Antibody Fv variants against a CBS domain-containing protein from Pseudomonadota

Target (residues cited without a prefix): MNSHDKIRVRDVMANTFVVVDGLTTVHQGIRLAREHQVKALVVNKRHEDDEFGIVLMNDIAKKVLAKNRSPNRTNIYEIMTKPALCVSPDMNVKYCARLFERFGISRAPVIENGEVIGMVSYNNIVINAMARDDE

Starting Fv (heavy chain H: and light chain L:, each numbered sequentially): VH: QVQLVQSGAEVKKPGASVKVSCKASGYTFTDHFLNWMRQAPGQGLEWMGWINPSSGGTTYADKFQGRVTFTLDTSISTAYMELSRLRSDDTAVYYCAREPNLYNEDGAEKWGQGTLVTVSS VL: DVVMTQSPLSLPVTLGQPASISCRSSQSLQLSDTNSLLHWYLQKPGQSPQLLIYLGSARAWGVPDRFSGSGSGTDFTLKISRVEAEDVGVYYCMQLLVEPPTFGQGTKLEIK

All structures and binding effects described here were computed, and none was measured.

Variant 1. Relative to the starting design, H:L102->I in CDR-H3 was predicted to strongly disfavor complex formation. The leucine had rested against target L85 and F103, with a main-chain hydrogen bond to the F103 backbone. The variant could not be placed reliably on the target. Isoleucine branches closer to the backbone, which may have been awkward in this version of the loop.

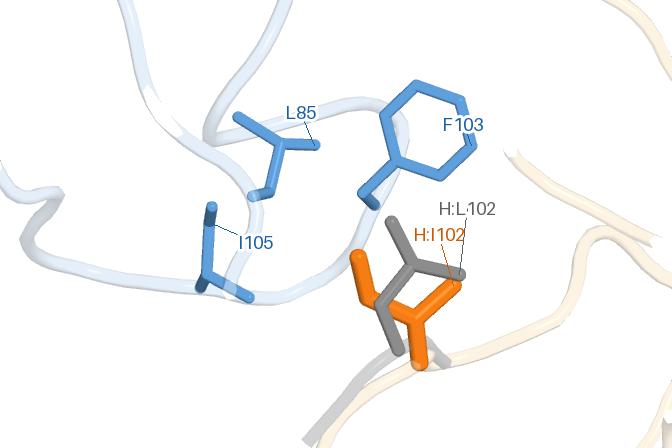
H:L102->I near target L85, F103 and I105, with the old side chain in gray, the new one in orange and target residues in blue. These views use one predicted model apiece and draw its polar contacts as dashes; the text follows the consensus of the predictions, so the two can differ.

Variant 2. The change was L:L31->I in CDR-L1, and predicted binding worsened. The leucine had covered a hydrophobic patch of target L85, M91 and L99, while its backbone hydrogen-bonded to that of S88. No dependable bound structure emerged for the variant. Both side chains are nonpolar, so shape was the likely issue.

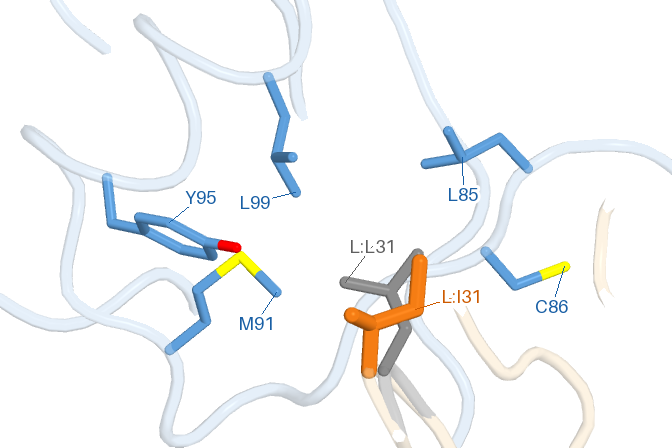
L:L31->I near target L85, M91 and L99.

Variant 3. The L:L97->W variant, changed in CDR-L3, was built from the starting design and was computed to be a much weaker binder. The leucine had lain against target Y95 and hydrogen-bonded to it through the main chain. The new binding geometry was uncertain, though the indole may have been too bulky for this spot.

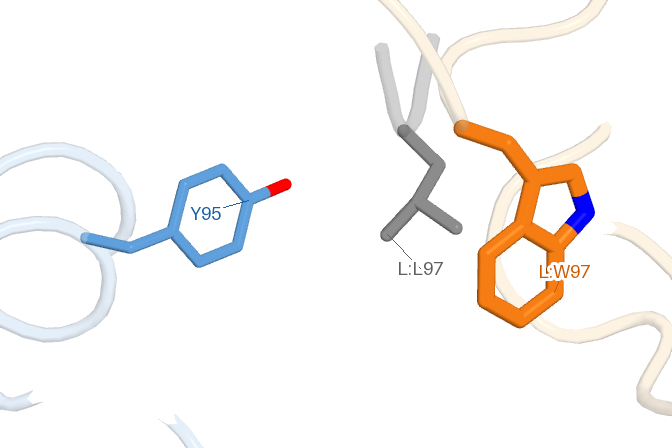
L:L97->W beside target Y95, with the variant superimposed on the earlier design's pose.

Variant 4. The variant combining H:E105->P in CDR-H3 with L:D33->S in CDR-L1 showed reduced predicted binding. The glutamate had formed a salt bridge with target K63, whereas proline made no lasting contact. The aspartate had hydrogen-bonded to the backbone of target N113 and G114, and serine kept only the G114 bond. Losing the charge pair or stiffening CDR-H3 could have been costly, but neither change was tested alone.

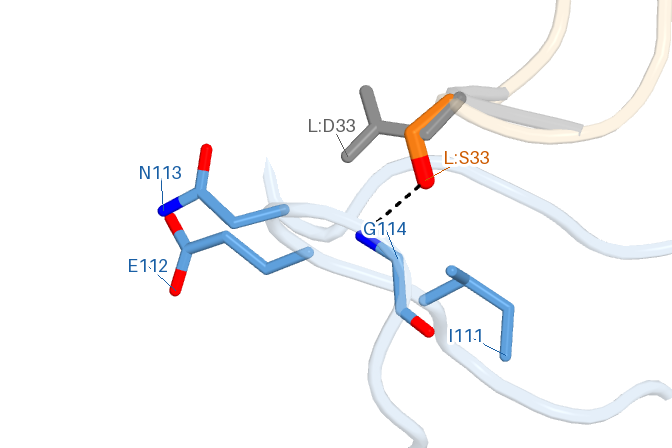
L:D33->S beside target I111, E112, N113 and G114.

Variant 5. Our calculations indicated that L:L37->R in CDR-L1 greatly disfavored complex formation. The leucine had sat against the ring of target F103, and the variant had no well-defined placement. A long, charged side chain probably suited this nonpolar contact poorly, since removing water from a charge is expensive.

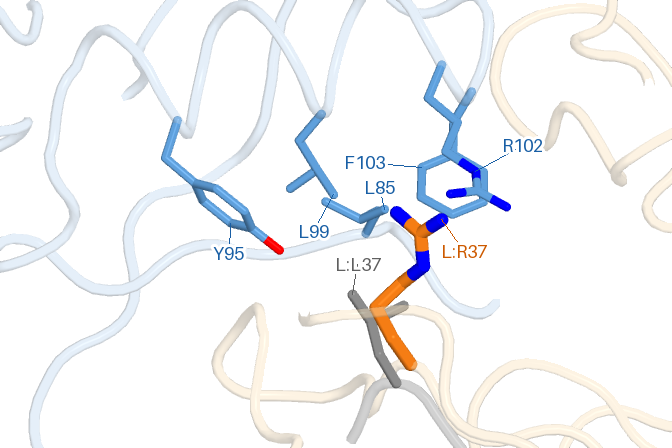
L:L37->R, overlaid on the earlier design's pose, near target L85, L99, R102 and F103.

Variant 6. With H:N52->S in CDR-H2 and L:T34->W in CDR-L1 applied, binding was expected to fall sharply. The asparagine had hydrogen-bonded to target E101, and the threonine had touched target F52. The modelled complex was too uncertain to assign new contacts. Serine may have been too short, tryptophan too large, or both. The starting design remained the current lead.

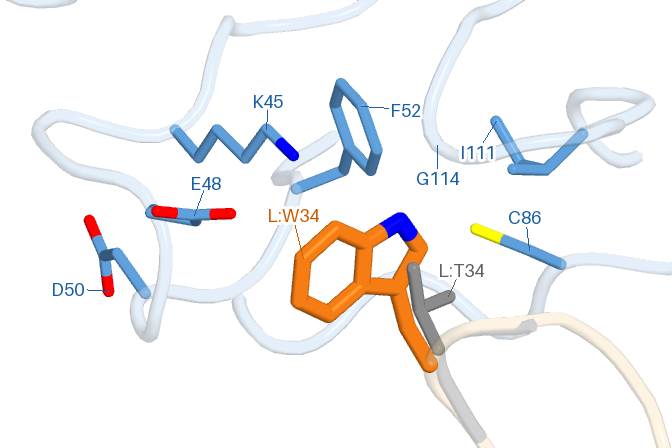
L:T34->W near target E48, D50, F52 and I111.

Variant 7. Relative to the current lead, H:N101->L in CDR-H3 together with L:D33->S was predicted to favor complex formation. The asparagine had contacted target G104 and hydrogen-bonded to its backbone, while leucine only grazed F103 and G104. The serine again bonded to G114 without N113, and L:L96 lost its packing against F103. These contacts did not explain the gain, and neither change could be credited alone. Both were carried forward as the current lead.

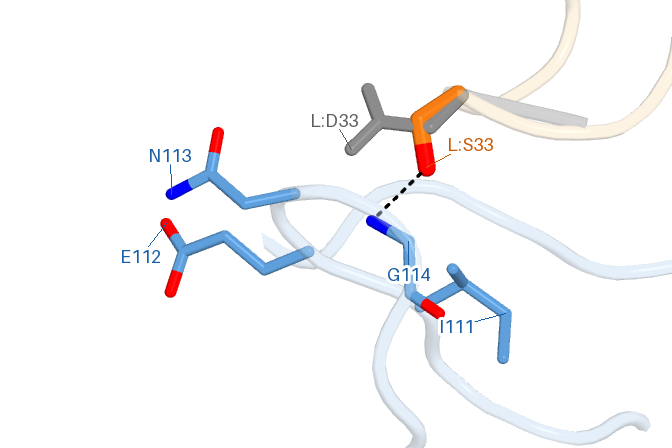
L:D33->S next to the target segment from I111 to G114.

Variant 8. Here the change was L:S33->H, and computed binding worsened. Histidine exchanged the serine's bond to the target G114 backbone for one to the N113 backbone, and leaned against I111, E112 and N113. L:L55 also gained contact with target L85. The added contacts did not account for the decline, though this site may prefer a small side chain.

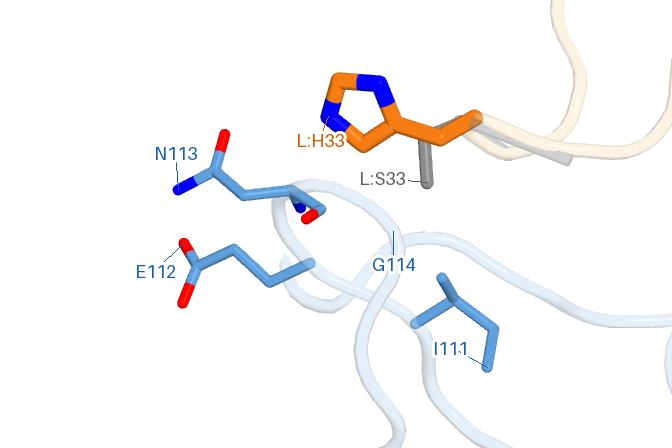
L:S33->H beside target I111, E112, N113 and G114.

Variant 9. The H:F33->Y variant, changed in CDR-H1, was built from the current lead and was predicted to bind about as well. Phenylalanine had lain against target E101 and R102, while tyrosine kept only the E101 contact. The added hydroxyl found no hydrogen-bond partner on the target, and the phenylalanine stayed.

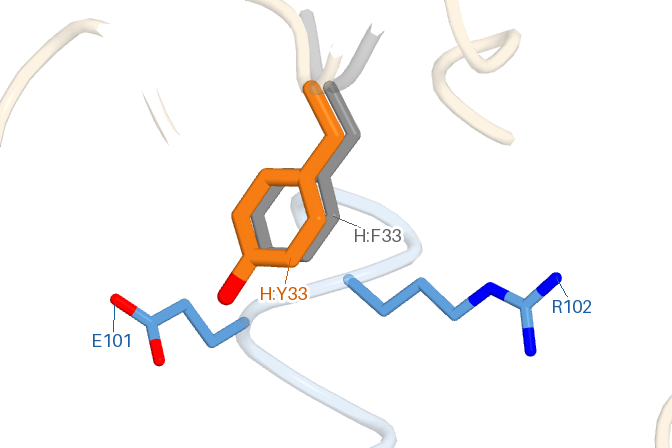
H:F33->Y next to target E101 and R102.

Variant 10. The H:P100->M variant, changed in CDR-H3, showed greatly improved predicted binding. Proline had only brushed target R102 and F103, whereas methionine settled against F103. Its flexible, sulfur-containing side chain suits an aromatic ring, and removing proline may also have relaxed the loop. This variant became the current lead.

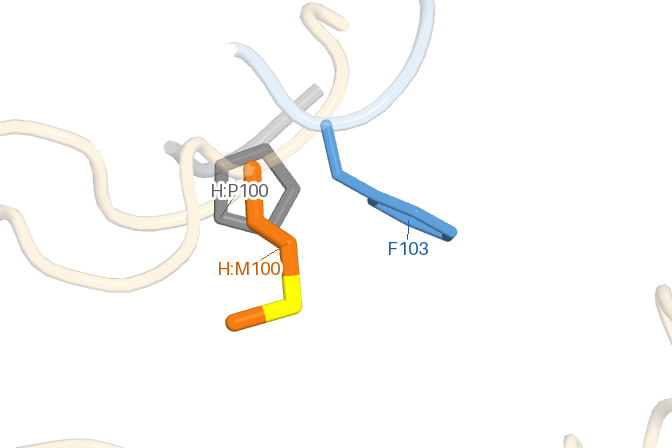
H:P100->M beside target F103.

Variant 11. Our calculations indicated that H:Y103->W in CDR-H3 with L:S33->K strongly disfavored complex formation. The tyrosine had contacted target I54, T81, A84 and I105 and hydrogen-bonded to the L85 backbone. Tryptophan kept T81 and I105 but bonded to the P83 backbone instead. Lysine gave up the G114 bond for salt bridges with target E48 and D49. The antibody shifted, bringing H:W50 against R98 and moving L:L31 off L85, M91 and L99 onto S88 and I111. The new charge pairs apparently could not repay the lost hydrophobic packing, although either change might have caused the shift.

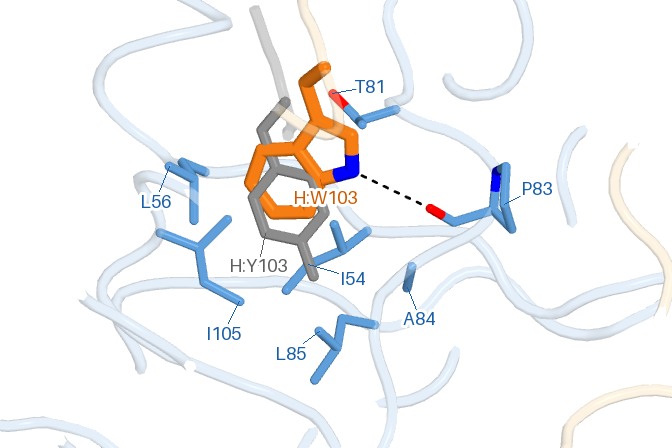
H:Y103->W among target I54, T81, P83, A84, L85 and I105.

Variant 12. With L:S32->M applied in CDR-L1, binding was expected to be much reduced. The serine had fitted against target C86 and V87 and hydrogen-bonded to the C86 backbone. Methionine lost these contacts and reached M91 instead. L:L37 picked up target L99, but L:L31 again lost L85, M91 and L99. The longer side chain probably displaced its own neighbor from that patch.

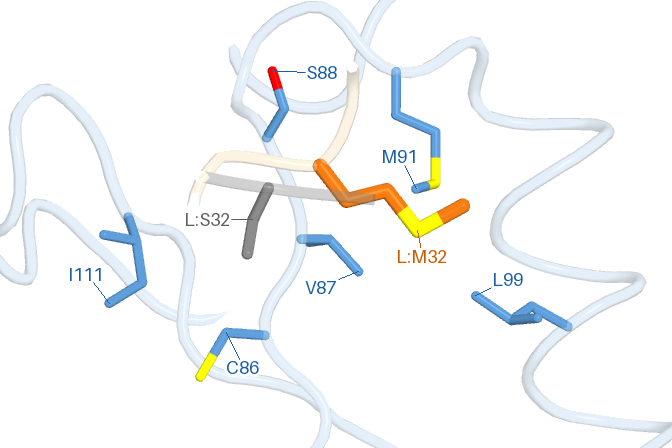
L:S32->M near target C86, V87, M91 and L99.

Variant 13. Relative to the current lead, H:L102->I with L:P101->F in CDR-L3 was predicted to leave complex formation essentially unaffected. Isoleucine preserved the leucine's packing against target L85 and F103, along with the backbone bond to F103. Phenylalanine reached target R102, where proline had made no persistent contact. The same isoleucine had fared badly in variant 1, so either the phenylalanine compensated or the changes adopted since then made it tolerable. The pair was not kept.

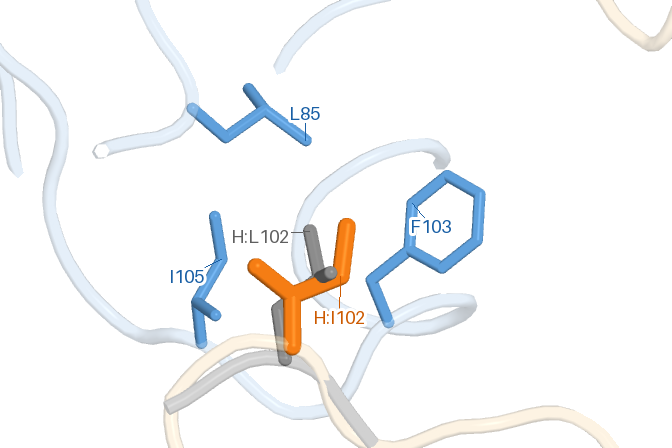
H:L102->I beside target L85, F103 and I105.

Variant 14. The changes were L:S33->D and L:N35->Q, both in CDR-L1, and predicted binding held about steady. Aspartate restored the bond to the target N113 backbone alongside that to G114. Glutamine kept the asparagine's bond to the C86 backbone, added one to the A84 backbone, and rested on L85 instead of C86. Meanwhile L:T34 lost contact with target F52. Gains and losses may have cancelled, and the current lead stayed.

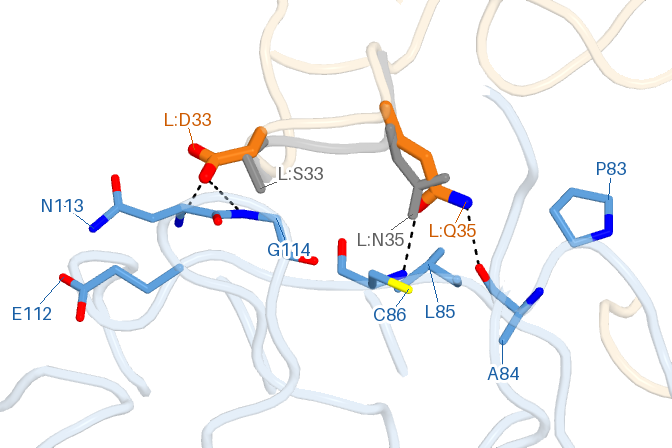
L:N35->Q and L:S33->D near target A84, L85, C86, N113 and G114.

The best design overall was variant 10, which carried H:P100->M, H:N101->L and L:D33->S. It was predicted to bind far better than the starting design, and its interface was modelled with confidence.

Final sequence: VH: QVQLVQSGAEVKKPGASVKVSCKASGYTFTDHFLNWMRQAPGQGLEWMGWINPSSGGTTYADKFQGRVTFTLDTSISTAYMELSRLRSDDTAVYYCAREMLLYNEDGAEKWGQGTLVTVSS VL: DVVMTQSPLSLPVTLGQPASISCRSSQSLQLSSTNSLLHWYLQKPGQSPQLLIYLGSARAWGVPDRFSGSGSGTDFTLKISRVEAEDVGVYYCMQLLVEPPTFGQGTKLEIK

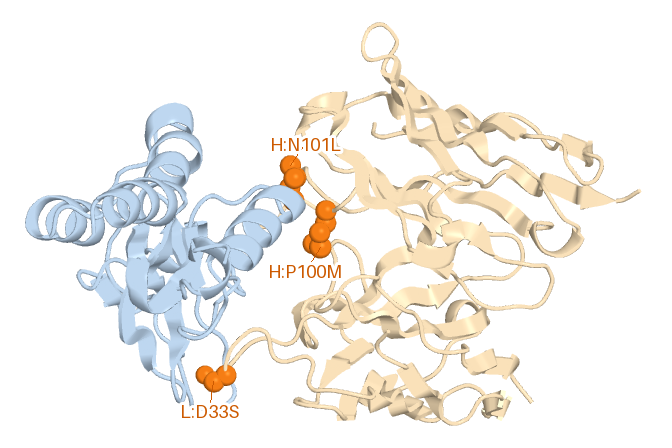
The whole final complex, with the target in pale blue, the binder in pale orange and the side chains that differ from the start as orange spheres.

Taken together, the predictions favored an interface carried mainly by CDR-H3 and CDR-L1. Target F103 was best surrounded by nonpolar side chains, namely H:M100, H:L102 and L:L37, with the methionine giving the clearest gain. Leucine at L:31 suited the patch of L85, M91 and L99, and tyrosine at H:103 combined ring packing near I54 and I105 with a hydrogen bond to the target backbone. Small polar residues suited the target's exposed main chain: serine at L:32 for C86, and serine or aspartate at L:33 for G114. At H:33, either phenylalanine or tyrosine served. Leucine at H:101 was favored only as part of a pair, so its own contribution remained unknown.

The predictions argued against arginine at L:37, isoleucine at L:31, and bulkier side chains at L:32, L:33 and L:97. Replacements at H:52, H:103, H:105 and L:34 fared poorly in pairs and call for caution, as does isoleucine at H:102, whose effect depended on context. Extra hydrogen bonds or salt bridges did not guarantee better predicted binding, and both variants seen to pull L:L31 off its hydrophobic patch fared far worse.